An antibody Fv against a helical face of a MoaD/ThiS family protein

A surface that mixes hydrocarbon with amides and charges poses a difficult chemical problem: a binder must cover the nonpolar parts without stripping water from polar groups it cannot pair. The target, a MoaD/ThiS family protein from Planctomycetota, presented such a surface, largely helical, with valines and isoleucines set among glutamines, serines, a lysine and a neighbouring aspartate. Structures and outcomes alike were computed, and none was measured in the laboratory.

Target sequence: MKMQDHVKTVLKNDSQPDLGCGTLVVNLFAGLAEVAGTRQIQLDWKSGTAEVLRIQLGQICPSIVKLLSLSAIAIEHEVVDDTMLVCEGAEVNVFPPVSGG

Starting Fv: VH: QVQLVQSGAEVKKPGASVKVSCKASGYTFTIYLIHWVRQAPGQGLEWMGWINPNSGNTNFAQIFQGRVTLTRDTSISTAYMDLNRLKSDDTAVYYCARLDFPFDGGTYSIINVWGAGTTVTVSS VL: DIQMTQSPSSLSASVGDRVTITCQASQDIDTYLNWYQQQPGKAPKLLIYDASSLQTGVPSRFSGSGSGTDFTFTISSLQPEDIGTYYCQQLYGPMTFGGGTKLEIK

Co-folded model of the target and the binder:
């Protein structure tokens, strides 16, 4: 289901859209959360690849772009490559690389 | 090739509204933000906001909140900027832009594409 | 918002001169900084991204350096076609631009 022709003013400072689209809650860990200033980003999302998700996250939260490019995306507790489809409502976790390893 | 084609020049009176369009081609419209930037005559560049064409979500510079509305029509790959309650100091060139961010270790060329601009003149 | 202080606001130089423009951010922005050239009547053109990386097709006489709060843009040997206004732009937070530097050729 996509946003209808009833395009509305979207709330800029809340991550809880009420637009009839699916949502994705993206959990950020460790240095990602620190650089982003939040542990979660909410995204209106129907479907797309993990590559598209990575692009969207970087555009919405530019400060994490460099660390995000090195970070693993896990869907439903499994690390995926960027070609994997991410469906609305999936549990998404993003883990930066471990330093000192 | 990535292109952003904007609507033509507008002349408006104070108190009116203007709607500027920005048609994208050469890429998947819904993936990348569209930014709006204006430039008053002889002045610098001023960021107004962005729209995420995937969701319709927006983010605005504080000075434009309440006066600007950003929308899009994904069926025709077009973004729109509406500015209401126009004042003479809203006279400017209005640009839309797609501004990529490189990933660290990136394998992609930066795509930084601007529309040609839409002149909006607000005069009595 | 992150304020970008760009200097000088204008300068005049001769062909072959080395030109230096600076930007200072009101907070640490890492390397999230671009430099643009805008020629009269045209949209801005990206020259440098990520503080120091040269955009494809941009001549090597253009360079950038810096991180954190202090950034420098340099033209090593000014050419006639380099006339225009130059802007820095931070991308760490909601986008903001420096005030611009108008470059004129003597």
């Amino acid at each position: 289901m996509k946003m209808q022709d009833h395009v509305k003013t979207v709330l800029k400072n809340d991550s809880q859209p009420d637009l009839g689209c699916g949502t994705l809650v993206v959990n950020l860990f460790a240095g990602l959360a620190e650089v982003a200033g939040t542990r979660q980003i909410q995204l209106d999302w129907k479907s797309g690849t993990a590559e598209v998700l990575r692009i969207q996250l970087g555009q919405i939260c530019p400060s994490i772009v460099k660390l995000l490019s090195l970070s693993a995306i896990a869907i439903e507790h499994e690390v995926v490559d960027d070609t994997m489809l991410v469906c609305e409502g999936a549990e998404v976790n993003v883990f930066p690389p471990v330093s000192g390893g | 090739q990535v292109q952003l084609v904007q609507s033509g020049a507008e002349v408006k009176k104070p108190g009116a509204s203007v709607k500027v369009s920005c048609k994208a081609s050469g890429y998947t419209f819904t993936i990348y933000l569209i930014h709006w930037v204006r430039q008053a005559p002889g002045q610098g560049l001023e960021w107004m906001g962005w729209i995420n064409p995937n969701s319709g979500n927006t983010n605005f510079a504080q000075i434009f909140q309440g006066r600007v509305t950003l929308t899009r029509d994904t069926s025709i790959s077009t973004a729109y900027m509406d500015l209401n309650r126009l004042k003479s100091d809203d006279t400017a060139v209005y640009y839309c832009a797609r501004l990529d961010f490189p990933f660290d270790g990136g394998t992609y060329s930066i795509i930084n594409v601007w529309g040609a601009g839409t002149t909006v003149t607000v005069s009595s | 918002d992150i304020q970008m202080t760009q200097s000088p606001s204008s300068l005049s130089a001769s062909v072959g001169d080395r030109v230096t423009i600076t930007c200072q951010a009101s907070q640490d922005i890492d390397t999230y900084l671009n430099w643009y050239q805008q020629q009269p009547g045209k949209a801005p053109k990206l020259l440098i991204y990520d503080a120091s990386s040269l955009q494809t097709g941009v001549p090597s006489r253009f360079s950038g350096s810096g991180s954190g709060t202090d950034f420098t843009f340099t033209i090593s040997s000014l050419q006639p076609e380099d006339i225009g206004t130059y802007y820095c732009q931070q991308l760490y937070g909601p986008m903001t631009f420096g005030g611009g530097t108008k470059l004129e050729i003597k």

Residues were numbered sequentially along each chain, without an antibody numbering scheme; VH and VL denote the binder's chains. Initially, CDR-H1 lay along the target from Val52 to Gln59, CDR-H2 reached target Asp44 and Gln56, CDR-H3 covered the stretch from target Gln59 to Ser69, and VL met target Ser63 and Lys66. In each round a script made one or two swaps in the working design, the best obtained up to that point.

Round 1. The first swaps were VH p.Ile31Phe + p.Asn57Asp. Ile31, in CDR-H1, rested against target Val52 and Ile55 and hydrogen-bonded through its backbone to Gln56, while Asn57, in CDR-H2, only grazed target Val10 and Asp44. The variant was predicted to bind far worse and could not be placed reliably on the target. An oversized ring or a repulsive new charge might have been responsible, but this round could not separate them.

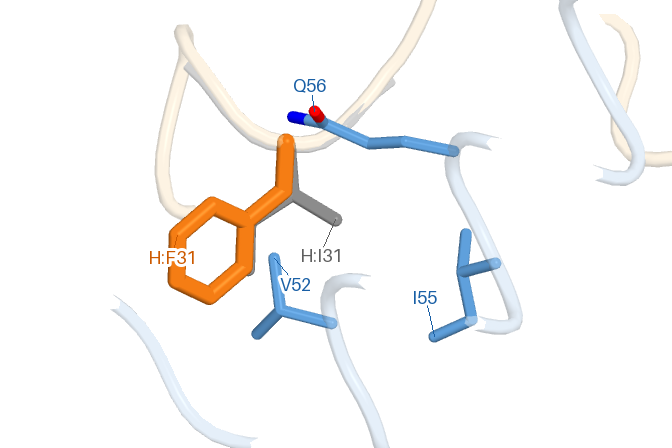
VH p.Ile31Phe beside target Val52, Ile55 and Gln56, with the old side chain gray, the new one orange and target residues blue. These views use one predicted model apiece and draw its polar contacts as dashes; the text goes by what most predictions agree on, which may be fewer bonds.

Round 2. In VH p.Ser55Lys + p.Asp104Leu, a CDR-H2 serine lying against target Asp44 was exchanged along with a CDR-H3 aspartate that brushed target Ser69. Predicted affinity was much lower, and no dependable complex emerged. Although lysine might have paired with the target's aspartate, nearby opposite charges evidently did not guarantee a gain; either swap could have caused the loss.

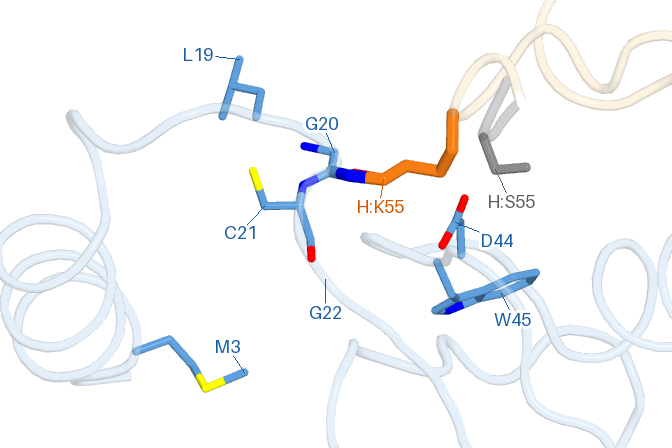
VH p.Ser55Lys near target Asp44 and Trp45.

Round 3. VH p.Asn57Ile replaced the amide that skimmed target Val10 and Asp44 with a branched hydrocarbon. It came out far behind in the prediction, with its position on the target uncertain. So faint an original contact did not explain the result, though the loop may have needed a polar residue here.

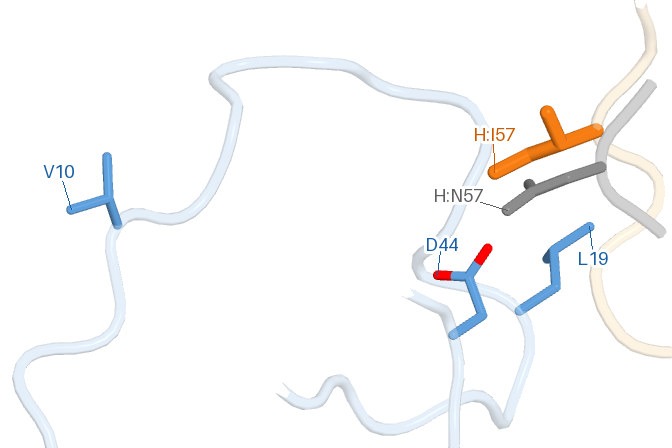
VH p.Asn57Ile with target Val10, Leu19 and Asp44.

Round 4. VH p.Gly56Ala + p.Asn57Asp altered that same peripheral asparagine and the adjacent glycine, which had no consistent target contact. Predicted affinity was essentially unchanged, and the working design was retained. The Fv settled differently, with Ala56 still free of steady contacts and Asp57 close to the like charge of target Asp44. That aspartate was tolerated, at least beside alanine, cast suspicion on VH Phe31 in round 1.

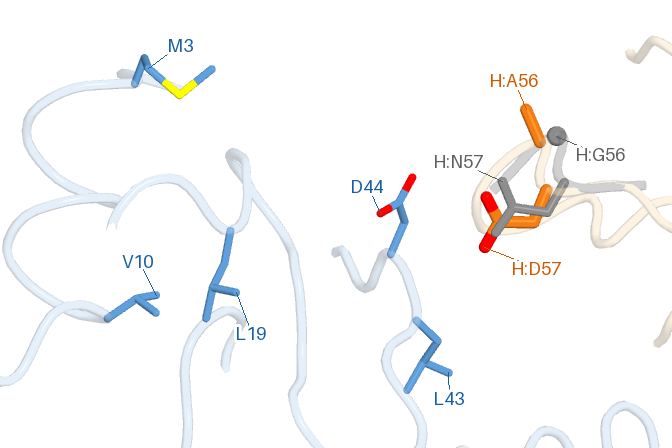
VH p.Gly56Ala + p.Asn57Asp near target Val10, Leu19 and Asp44.

Round 5. VH p.Ile31Gln put a flexible amide where isoleucine had met target Val52 and Ile55. This variant was a far poorer predicted binder and had no trustworthy placement. Glutamine could in principle have kept the backbone bond to target Gln56, so the likelier loss was the fit of a compact, nonpolar side chain against two aliphatic residues.

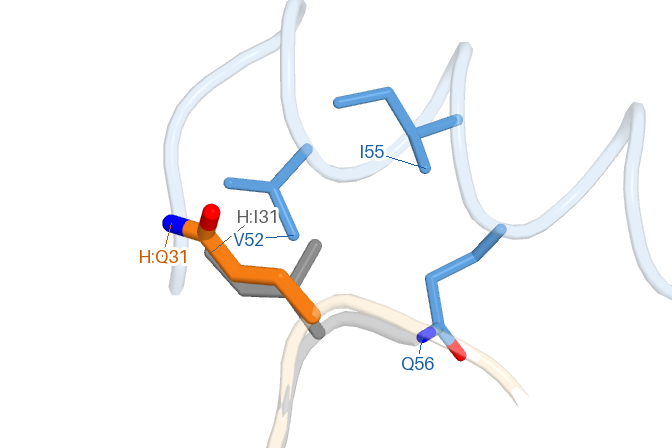
VH p.Ile31Gln, laid onto the earlier design's pose, with target Val52, Ile55 and Gln56.

Round 6. VH p.Leu33Asn changed a CDR-H1 residue that leaned on target Gln59 and formed a backbone hydrogen bond to it. The variant was predicted to bind better and became the working design. Asn33 kept both interactions as the Fv repositioned; VH Phe101 gained contact with target Gly58, and VH Tyr32 left Gln59. A short amide plausibly suited the neighbouring glutamine, although the gain could also have come from the rearrangement.

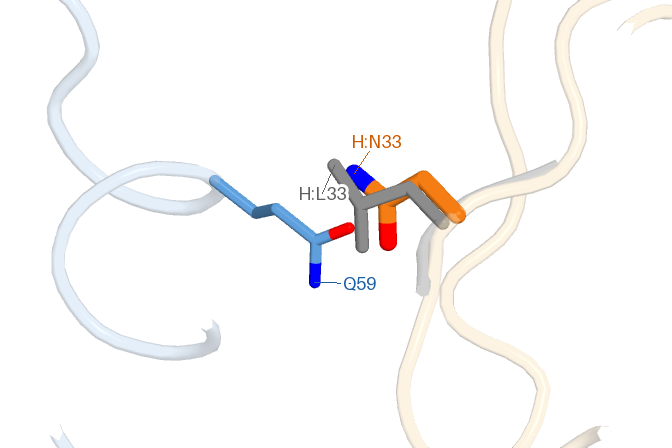
VH p.Leu33Asn beside target Gln59.

Round 7. VH p.Asn33Gln lengthened by one methylene the side chain lying against target Gln59. Predicted affinity was far lower, and the complex could no longer be modelled with confidence. Since the amide was preserved, its reach or the extra flexibility probably mattered more than polarity alone.

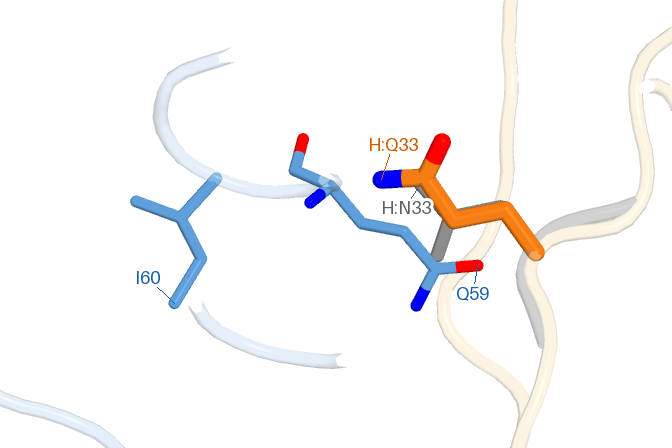
VH p.Asn33Gln, laid onto the earlier design's pose, with target Gln59 and Ile60.

Round 8. VL p.Tyr92Lys replaced the CDR-L3 tyrosine that sat against target Ser63. The swap came out behind in the prediction. Lys92 still reached the serine in an altered binding geometry, but a flexible, charged chain presumably offered a less suitable surface than the flat ring.

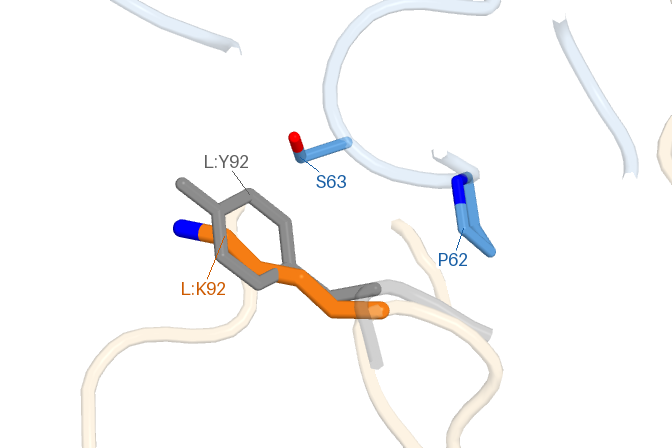
VL p.Tyr92Lys with target Pro62 and Ser63.

Round 9. VH p.Asn54Phe introduced a ring at a CDR-H2 position that had only glancing contact with target Leu19 and Asp44. The result was a better predicted binder, which was carried forward. With the Fv reseated, Phe54 lay against target Trp45 and Gln56. The likely benefit was new buried surface, as an underused position acquired an aromatic partner.

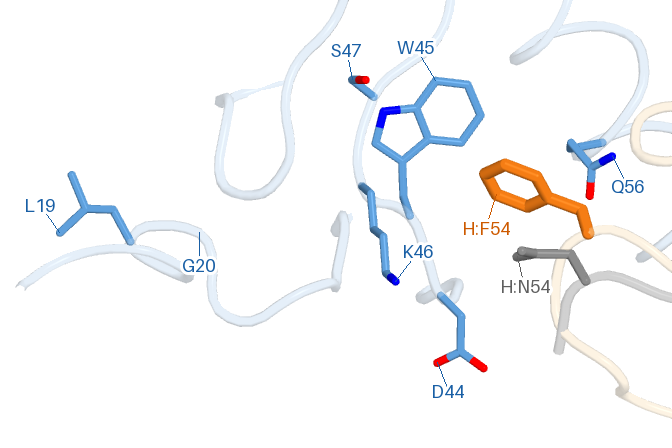
VH p.Asn54Phe among target Leu19, Asp44, Trp45 and Gln56.

Round 10. VH p.Asn33Phe + p.Ser55Asn came next. In the working design, Asn33 lay against target Gln59 and bonded to it through both backbone and side chain, while Ser55 touched target Asp44. The pair came out ahead in the prediction, and both swaps were kept. Phe33 gave up the side-chain bond but retained the other contacts and reached target Ile60; Asn55 stayed against Asp44 and hydrogen-bonded to its backbone. As the Fv adjusted, VH Phe54 also met target Val52 and VH Asn57 bonded to Asp44. Added nonpolar contact and new hydrogen bonds may both have helped, so neither swap could be credited alone.

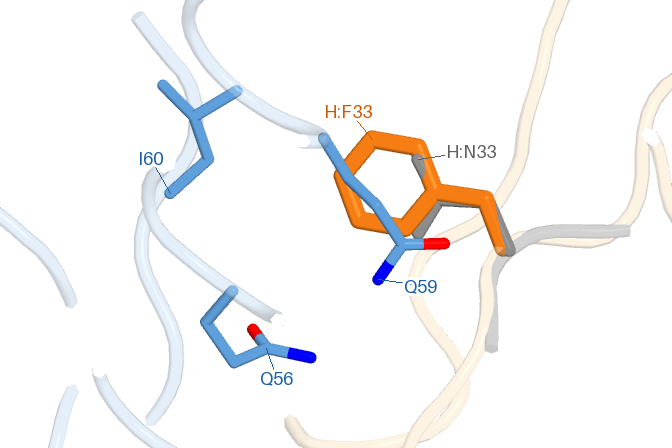
VH p.Asn33Phe with target Gln56, Gln59 and Ile60, the old binder laid onto the new pose.

Round 11. VH p.Phe33Trp enlarged the ring resting on target Gln59 and Ile60. It was predicted to bind worse. Trp33 preserved both contacts and the backbone bond to Gln59, so the contacts offered no explanation; the bulkier indole may simply have fitted less comfortably.

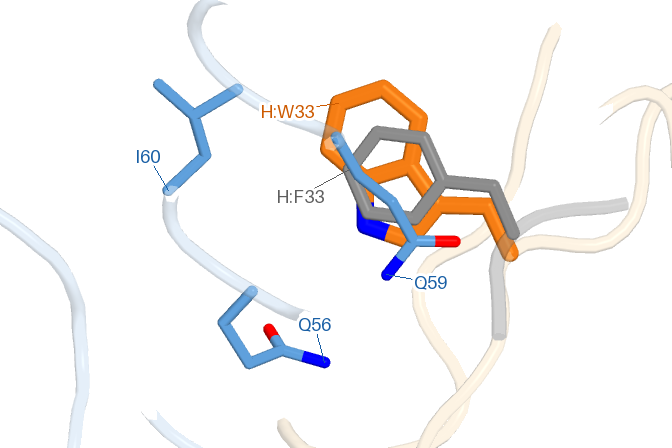
VH p.Phe33Trp with target Gln56, Gln59 and Ile60.

Round 12. VH p.Ile31Phe + p.Asn52Ile altered two residues bonded to target Gln56. Ile31 also touched target Val52 and Ile55 and now had a backbone bond to Gln59; Asn52, in CDR-H2, bonded through its side chain. Predicted affinity was much lower, with no reliable binding arrangement. Ile52 could not replace the amide's hydrogen bond, and Phe31 was already suspect, but their shares of the loss remained unknown.

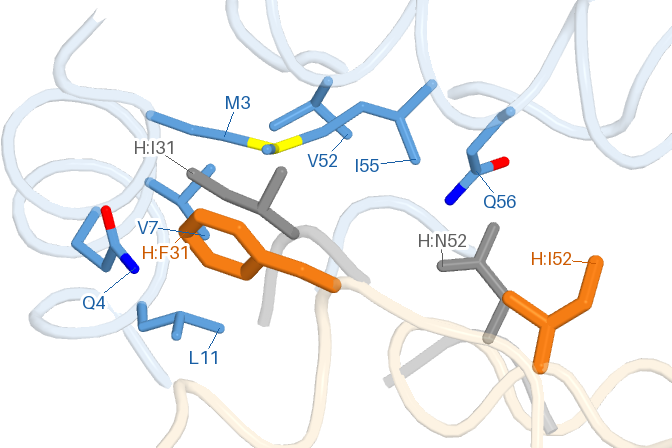
VH p.Ile31Phe + p.Asn52Ile with target Val52, Ile55 and Gln56.

Round 13. VH p.Phe33Leu + VL p.Tyr32Trp changed the ring against target Gln59 and Ile60 together with a CDR-L1 tyrosine. The latter contacted target Pro62, Ser63 and Lys66 and hydrogen-bonded to the backbone of Ser63, Val65 and Lys66. The combination was a much poorer predicted binder. In the displaced complex, Leu33 missed Ile60 and VH Ile31 lost its bond to Gln59. Trp32 covered the same residues as tyrosine, plus Val65, but made none of its hydrogen bonds, suggesting that the missing hydroxyl contributed alongside the VH losses.

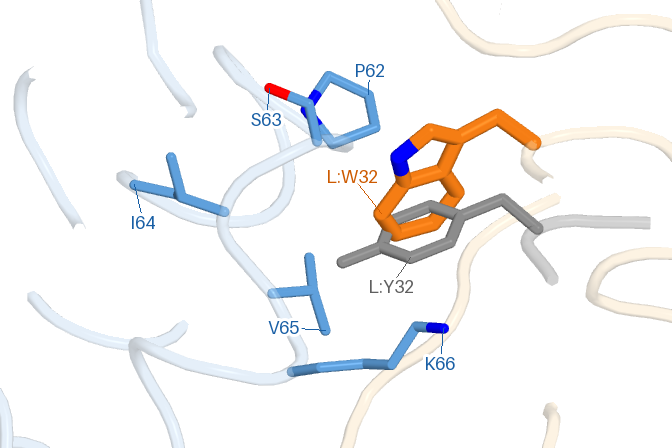
VL p.Tyr32Trp with target Pro62, Ser63, Val65 and Lys66.

Round 14. VL p.Thr31Ser removed a methyl group from a CDR-L1 residue hydrogen-bonded to target Lys66. The prediction placed it about level with the working design, which stayed in place. Ser31 maintained the bond despite some movement of the Fv, implying that the methyl added little.

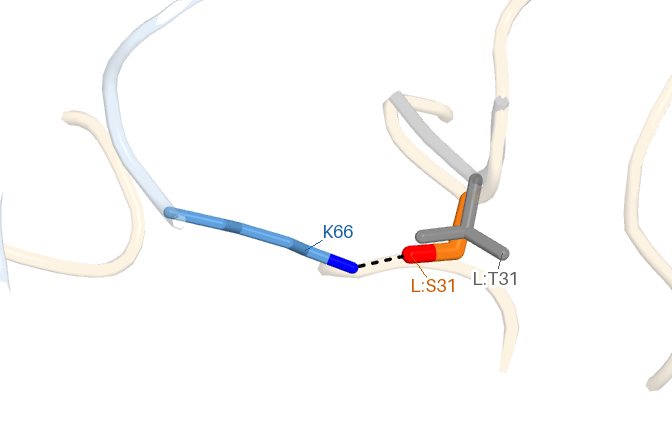
VL p.Thr31Ser beside target Lys66.

Round 15. VH p.Phe33Tyr + VL p.Leu91Met added a hydroxyl to the ring touching target Gln59 and Ile60 and replaced a CDR-L3 leucine that grazed target Pro62. The variant was predicted to bind far worse. The Fv moved, and Tyr33 kept Gln59 but lost Ile60, while Met91 remained marginal. The hydroxyl may have been unwelcome near the target's isoleucine, although an effect of methionine within the Fv could not be excluded.

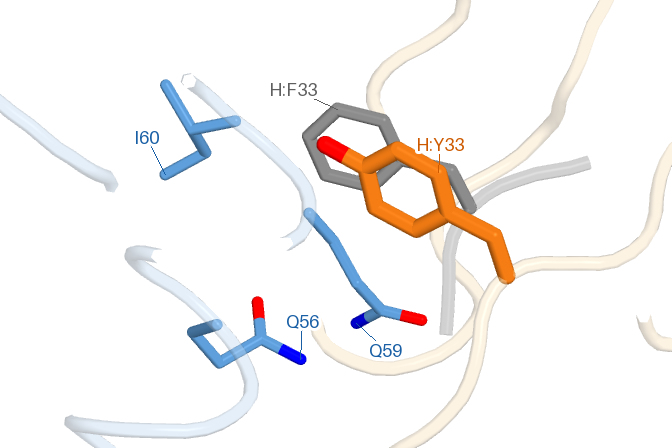
VH p.Phe33Tyr with target Gln56, Gln59 and Ile60.

Round 16. VH p.Phe33Leu + VL p.Tyr32Arg replaced the ring against target Gln59 and Ile60 and the tyrosine bonded to the target backbone around Ser63. This pair came out far behind in the prediction. Leu33 again lacked Ile60, and Arg32, possibly repelled by target Lys66, only brushed Pro62 and Val65. In the new orientation, VH Thr30 and Phe54 met target Leu19 and Phe54 made a backbone bond with Gly20, while VH Ile31 left target Ile55. The gains apparently did not offset the losses, which could not be assigned to one swap.

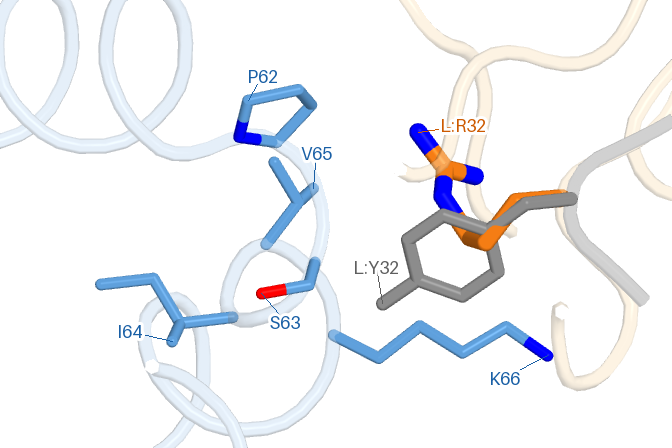
VL p.Tyr32Arg with target Pro62, Ser63, Val65 and Lys66.

Round 17. VH p.Phe33Arg put a long, charged side chain in place of the ring on target Gln59 and Ile60. Its predicted affinity was far lower. Arg33 added a hydrogen bond to the Gln59 backbone but lost Ile60. As the Fv moved, VH Tyr108 reached target Lys66, but the bonds from VH Ile31 to Gln59 and from VH Asn55 to the Asp44 backbone disappeared. One new bond seemingly could not pay for disturbing the surrounding fit.

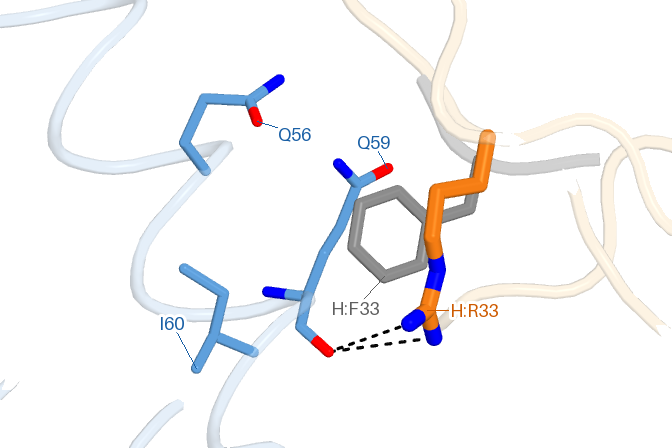
VH p.Phe33Arg with target Gln56, Gln59 and Ile60.

Round 18. VH p.Asn52His substituted an imidazole for the amide bonded to target Gln56. The variant was a far poorer predicted binder, and its placement was unresolved. Histidine can also form hydrogen bonds, so this position probably depended on asparagine's particular size and geometry.

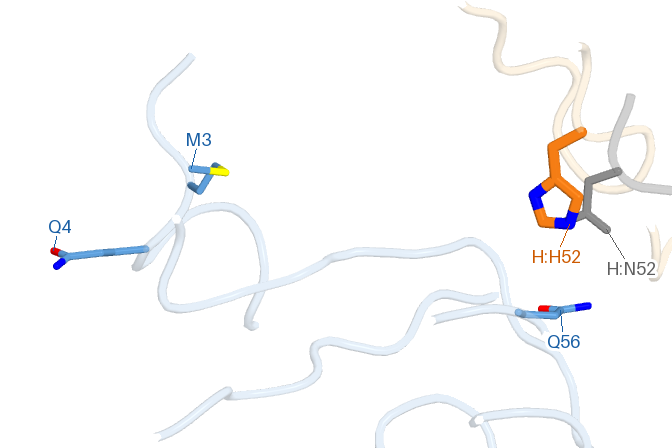
VH p.Asn52His with target Met3, Gln4 and Gln56.

The best design overall was that of round 10, which differed from the start by VH p.Leu33Phe + p.Asn54Phe + p.Ser55Asn. It was predicted to bind far better than the starting Fv, with a confidently modelled interface in which the original CDR-H3 contacts no longer featured.

Final Fv: VH: QVQLVQSGAEVKKPGASVKVSCKASGYTFTIYFIHWVRQAPGQGLEWMGWINPFNGNTNFAQIFQGRVTLTRDTSISTAYMDLNRLKSDDTAVYYCARLDFPFDGGTYSIINVWGAGTTVTVSS VL: DIQMTQSPSSLSASVGDRVTITCQASQDIDTYLNWYQQQPGKAPKLLIYDASSLQTGVPSRFSGSGSGTDFTFTISSLQPEDIGTYYCQQLYGPMTFGGGTKLEIK

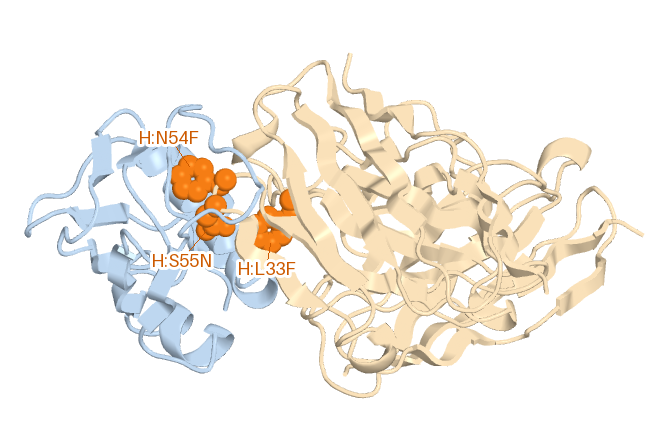
The whole final complex, with the target pale blue, the binder pale orange and side chains that differ from the start shown as orange spheres.

In VH, the predictions favored fitted nonpolar side chains interleaved with short amides. The nonpolar set comprised Ile31 against target Val52 and Ile55, Phe54 against target Trp45, Val52 and Gln56, and Phe33 against target Gln59 and Ile60. The amides were Asn52, bonded to target Gln56, and Asn55 and Asn57, bonded to target Asp44; the benefits of Phe33 and Asn55 were seen only together. In VL, the favored design had Tyr32 bonded to the target backbone, Tyr92 against target Ser63, and Asp30 and Asp50 forming salt bridges with target Lys66, which also bonded to a small hydroxyl residue, threonine or serine, at VL position 31.

The predictions argued against glutamine at VH 31, glutamine, tryptophan or arginine at VH 33, histidine at VH 52, isoleucine at VH 57 and lysine at VL 92. Phenylalanine at VH 31 and replacement of VL Tyr32 were also disfavored, though only in paired swaps. Across the site, the predictions favored a close match of shape and hydrogen-bond geometry over added bulk or positive charge.